The target is a lipocalin/cytosolic fatty-acid binding domain-containing protein from Spodoptera.

Target sequence: MSFLGKEYKFERQENFEEFVKALGLPAEQTQGYLNYNPTLKYSKDGDTYTVTSVTAQGKKEVSFKSGVAFDETVAGVKVNTTYTVDGDTITQIQKSDDGVLTITRTFSGNEMVVTLKTNKWDGVATRYYKA

Starting nanobody, numbered sequentially along the chain: QVQLVESGGGLVQAGGSLRLSCAASGFTDDDYVMNWFRRAPGKEREFVAAIRLSDDDTFYTDSVQGRFTISRDHAKNTVSLQMNSLRPEDTAVYYCAALQPGLGAKVIYWGQGTRVTVSA

Computed backbone of the complex, before any changes:
């Protein structure tokens, strides 16, 4: 897998503000999403993947297995999350009482292109990262 | 978001004591295991102590057993590490970490660290 071990830094985005506003979250949670610009790194040990996210607020590590759901709290909202790894594509689905977010990460060369969709909005947001 | 802020680091003579604190915010329930890790110069980060917030059960690495005590203040949402009989080899950056274990995933939040220097 070409993306393992690389550090992906956020570069730019399209339609992300509209996506976040469509989620209908309280103002604090909305600002949390809008200000989220992590450096991301993926690693693998056996069948376990780890994503490390570094921001100004700290470092978060999530260790997961492809296709295995788990509960977590994201921006103060409890969600059920599944990551599915298929070649150079990682699909993250977050389900809550309030909606479903689908986040698809496509890796090519030193680039990661992230698309974000929700059942609450007809559009697609895109975030671009480079290693 | 879970945020962890360590304090209490400093310079102390061998044989002395120091108390580290970790202020935790952004928790939505008590299913976390709070940890202290440390990283000595030139070494990898190692586990020191843990307390499970659901039942206050504690765990220690062998080299600190009997010298260090992890505890928490339920009212202040703080976790402390009382370090007694300090040795030069305890010199490290100490990190507070919150671990949310689960069957399908493990989520860890890390603080920024606080430096402890133990002089001979």

All structures here are computed models, and the binding outcomes drawn from them are predictions, not measurements.

## Variant 1: V107I

With V107I in place, predicted binding is stronger than for the starting design. In the binder's CDR3 loop, Val107 rests against Lys60 and Val62 of a target strand. Isoleucine keeps both contacts and also reaches target Phe70, so its extra carbon probably improves the hydrophobic fit. Although binder Asp29 loses its salt bridge to target Lys78, this variant becomes the working design.

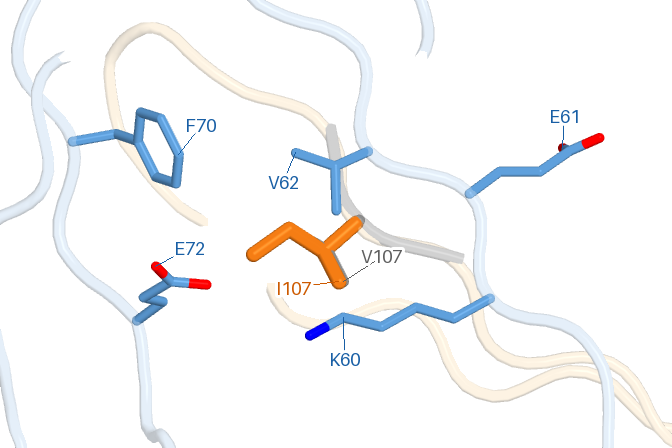
V107I with target Lys60, Glu61, Val62, Phe70 and Glu72, showing the old side chain in gray, the new in orange and target residues in blue. Dashes in these pictures mark polar contacts in a single prediction; some don't hold up in repeat predictions, and the text doesn't count them.

## Variant 2: G104H

Predicted affinity for the G104H variant falls sharply. Gly104 in CDR3 lightly brushes target residues 63–65 and 68–70, whereas the histidine variant has no reliable docking arrangement. The loop may need glycine's small size or backbone freedom to sit this close, and Gly104 stays.

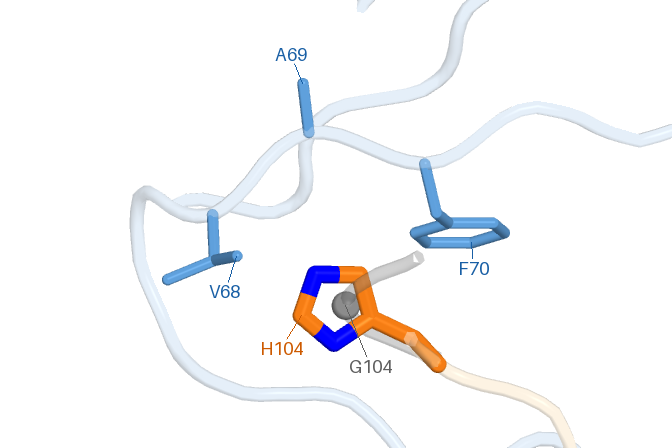
G104H overlaid on the working design's pose, with target Val68, Ala69 and Phe70.

## Variant 3: A105L

The A105L variant is expected to bind far less strongly. The methyl group of Ala105 in CDR3 lies against target Phe70, but with leucine the binder cannot be placed with confidence. The space is probably too tight for a branched side chain, and alanine is retained.

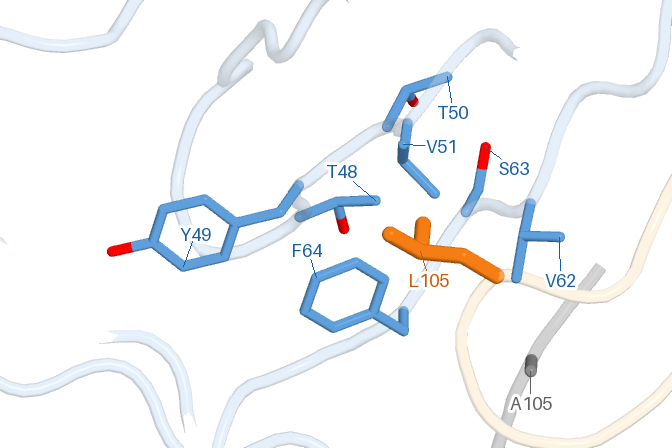
A105L overlaid on the working design's pose, with target residues 48–51 and 62–64.

## Variant 4: K106W

With K106W, modeled binding is much weaker than for the working design. Lys106 in CDR3 makes a backbone hydrogen bond with the backbone of target Ser63, and the mutation leaves no convincing complex. Tryptophan could form the same bond, so the likelier problem is its bulk or the lost charge. Lys106 stays.

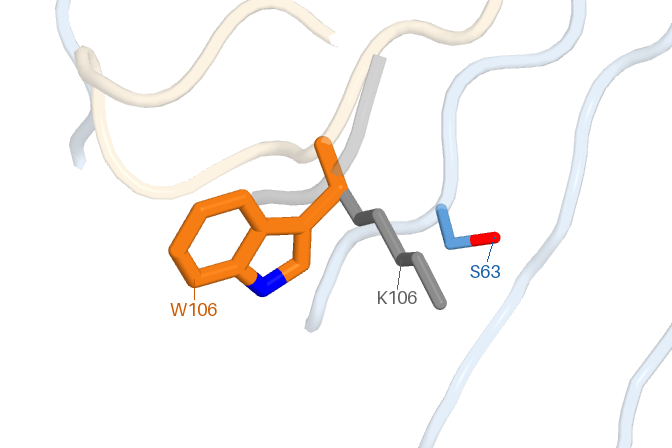
K106W superimposed on the working design's pose, with target Ser63.

## Variant 5: V33I

Predicted affinity drops steeply with V33I. Val33 in the binder's CDR1 has no consistent contact with the target, yet isoleucine leaves the binding arrangement uncertain. The contacts do not explain this result, and the working design is unchanged.

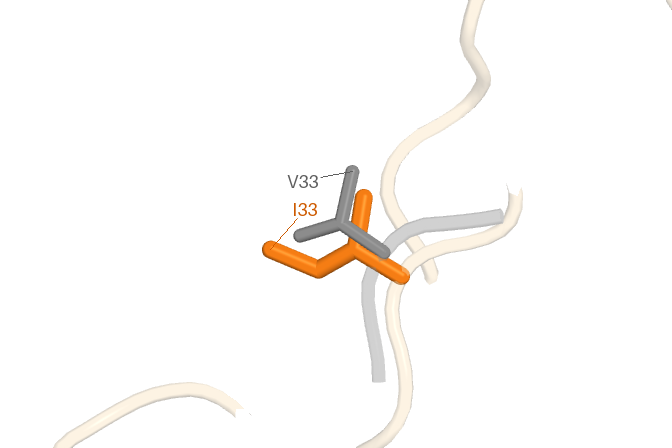
V33I overlaid on the working design's pose, with no target residue near enough to draw.

## Variant 6: L103K

The L103K variant is expected to bind more strongly. Leu103 in CDR3 grazes target Ala69, Phe70 and Asp71, while lysine grazes only the first two. A charged side chain may suit this loosely packed position near acidic target residues, although no salt bridge appears. L103K joins V107I in the working design.

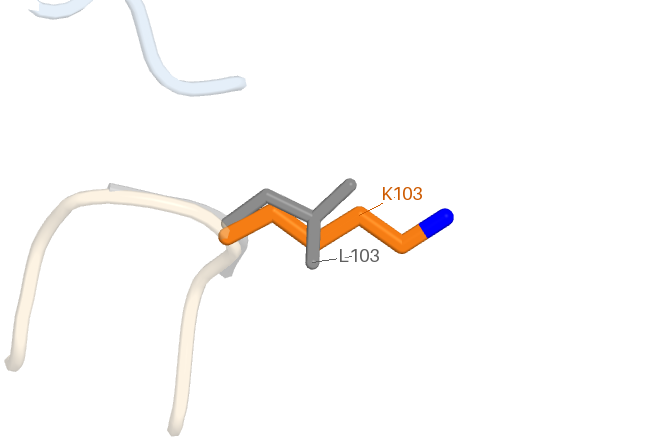
L103K, with no target residue close enough to show.

## Variant 7: I108H

With I108H in place, computed binding is weaker than for the working design. Either residue at this CDR3 position pairs its backbone with that of target Glu61. The variant even gains a salt bridge from binder Arg45 to Glu61, and packing between binder Ile107 and target Glu72, so the contacts do not account for the loss. Perhaps β-branched isoleucine better supports an extended strand. Ile108 is kept.

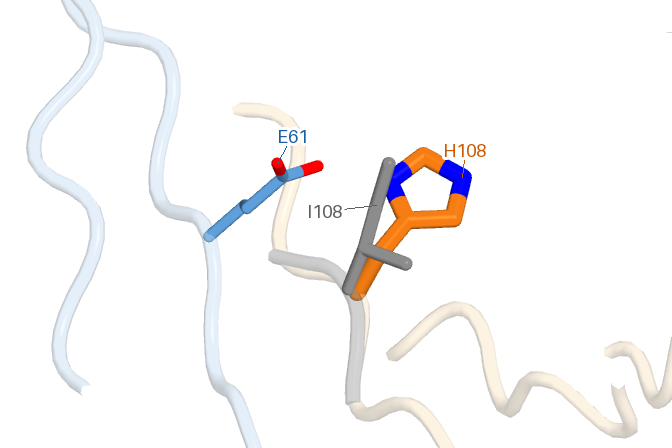
I108H beside target Glu61.

## Variant 8: V33I and G102Y

Predicted affinity goes up with V33I and G102Y together. Binder position 33 makes no lasting target contact before or after. In CDR3, Gly102 also has none, but tyrosine lies against target Phe70, Asp71 and Glu72.

That added surface is a plausible source of the gain, though G102Y is not tested alone. V33I, so costly in an earlier background, is evidently tolerated in this one. Both mutations enter the working design.

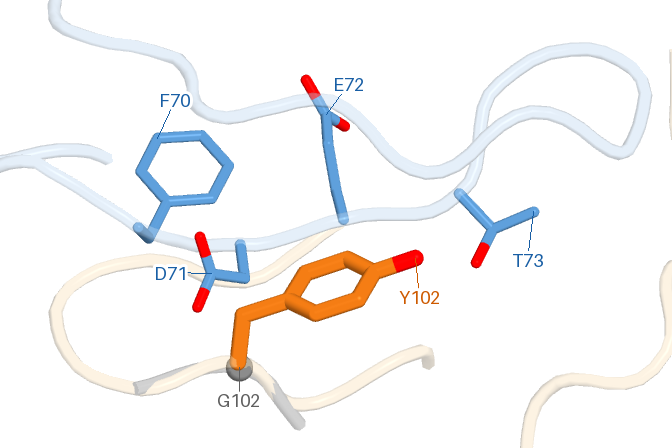
G102Y with target Phe70, Asp71, Glu72 and Thr73.

## Variant 9: P101L and K103L

The variant carrying P101L and K103L is predicted to bind far less strongly. In the working CDR3, Pro101 has no regular target contact and Lys103 skims target Ala69 and Phe70. With two leucines, no dependable complex emerges. Lost rigidity and lost charge are both possible causes, which this pair cannot separate. Neither mutation is kept.

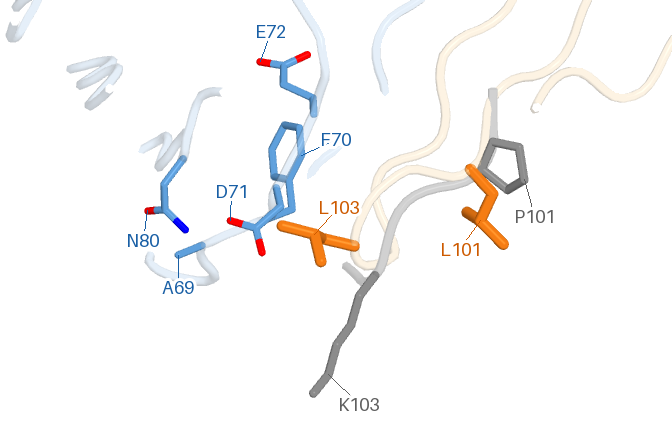
P101L and K103L overlaid on the working design's pose, with target residues 69–72 and Asn80.

## Variant 10: P101V

With P101V, modeled binding is stronger than for the working design. Neither residue at this CDR3 position engages the target steadily, so the effect is probably indirect. Valine restores a backbone NH and favors extended conformations, which may help position the neighboring Tyr102. P101V is carried forward.

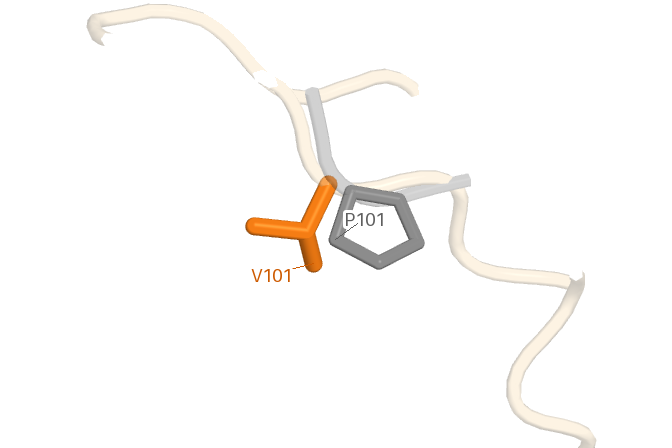
P101V, with no target residue near enough to draw.

## Variant 11: A105I

Predicted affinity for the A105I variant falls a long way. Binder Ala105 now nestles against target Phe64 and Phe70, whereas isoleucine gives no trustworthy placement. Together with A105L, this suggests that these aromatic rings leave room for little more than a methyl group. Alanine stays.

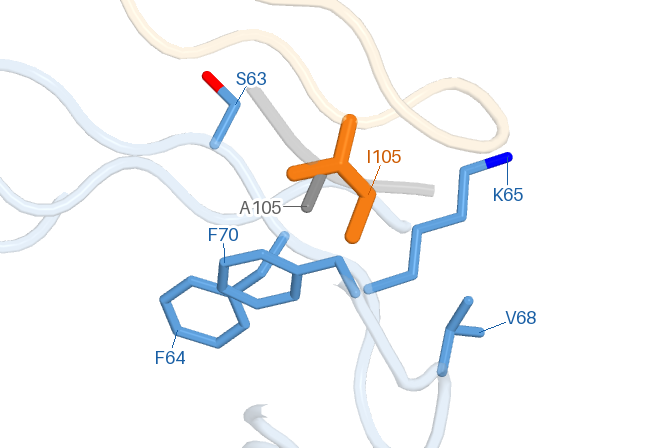
A105I with target Ser63, Phe64, Lys65, Val68 and Phe70.

## Variant 12: M34I and D56G

The variant with M34I and D56G is expected to bind less strongly. Binder positions 34 in CDR1 and 56 in CDR2 lack stable target contacts both before and after, so the interface offers no explanation. Internal packing or loop flexibility may change, but neither mutation can be singled out. Both are dropped.

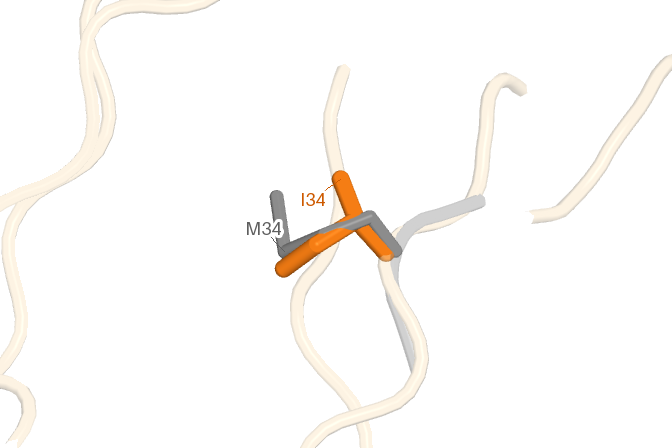
M34I, with no target residue close enough to show.

## Variant 13: K103L

With K103L alone, predicted binding is much weaker than for the working design. Binder Lys103 lightly touches target Val68, Ala69 and Phe70, and leucine keeps only the first two contacts. So small a contact change suggests that lysine's charge or polarity matters more than its packing. This mutation may also have contributed to the loss in variant 9. Lys103 is retained.

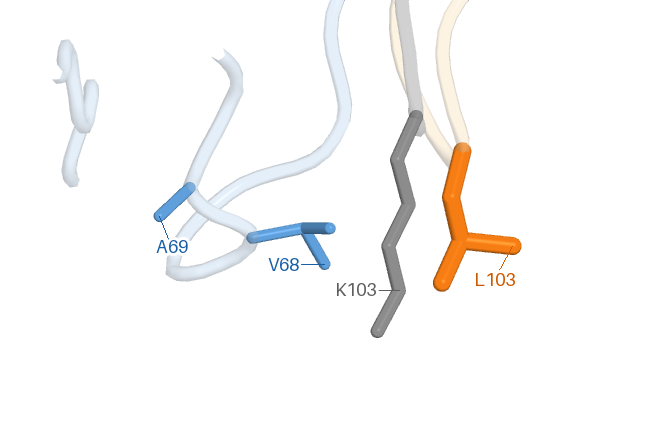
K103L with target Val68 and Ala69.

## Variant 14: V101G

Computed affinity drops sharply for the V101G variant. Neither residue at this CDR3 position holds a target contact, and new packing between binder Gln3 and target Gln57 does not rescue the variant. Glycine may leave the loop too flexible, while proline may constrain it in a less suitable shape than valine does. Val101 stays.

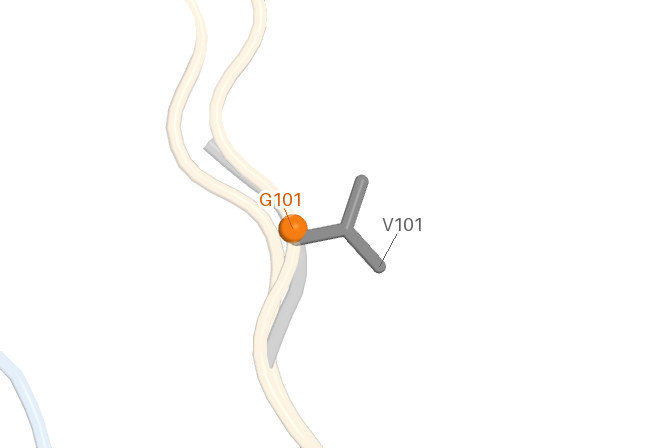
V101G, with no target residue within drawing distance.

## Variant 15: K103S

The K103S variant is predicted to bind less strongly. Serine brushes target Val68, Ala69 and Phe70 just as binder Lys103 does, so contacts do not distinguish them. It costs less than leucine, which fits a position that prefers a polar side chain, ideally a long, positively charged one. The working design keeps lysine.

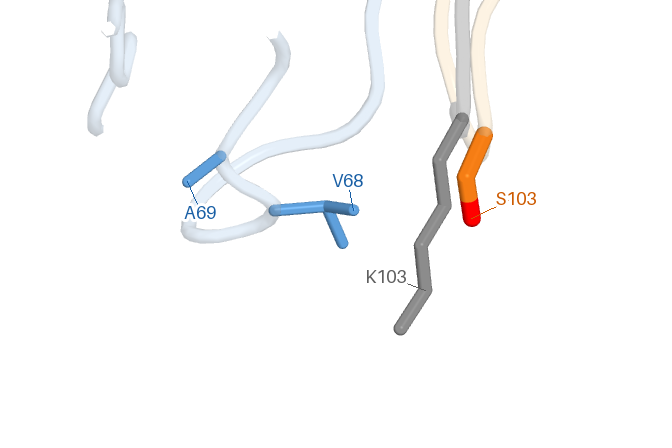
K103S with target Val68 and Ala69.

## What this target wants from a binder

The best design of the series carries V33I, P101V, G102Y, L103K and V107I. Its complex is modeled with confidence, and its predicted binding is far stronger than that of the starting design.

Final sequence: QVQLVESGGGLVQAGGSLRLSCAASGFTDDDYIMNWFRRAPGKEREFVAAIRLSDDDTFYTDSVQGRFTISRDHAKNTVSLQMNSLRPEDTAVYYCAALQVYKGAKIIYWGQGTRVTVSA

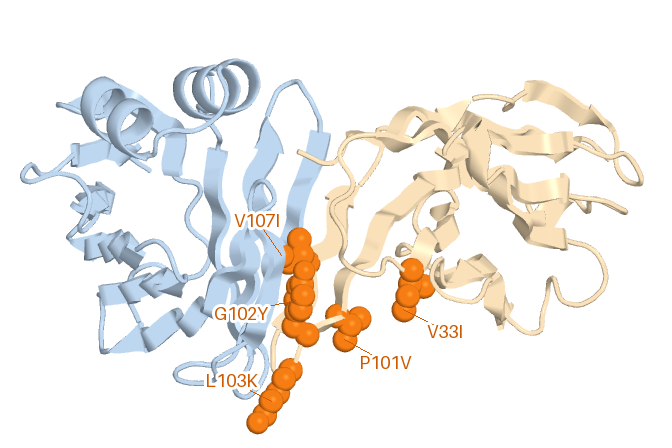
The whole final complex, with the target in pale blue, the binder in pale orange and side chains that differ from the start as orange spheres.

The predictions favor a binder that runs CDR3 alongside the target's strand. Binder Gly104, Lys106, Ile108 and framework Trp110 form backbone hydrogen bonds with target Lys65, Ser63, Glu61 and Lys59, respectively. Trp110 also packs against Lys59 and Glu61, and binder Tyr109 against target Lys60. In CDR1, Thr28 rests on target Thr73 and Asp30 hydrogen-bonds to it.

Around target Phe70, the favored binder side chains differ in size: a small alanine at 105, an isoleucine at 107 that lies on target Lys60 and Val62, and an aromatic tyrosine at 102, tested only together with Ile33. The models also prefer lysine at binder position 103 and β-branched residues at 101 and 108, the latter two possibly for backbone shape.

The predictions argue against added bulk at binder positions 104 and 105, tryptophan at 106, histidine at 108, glycine at 101, and an uncharged residue at 103, especially a hydrophobic one.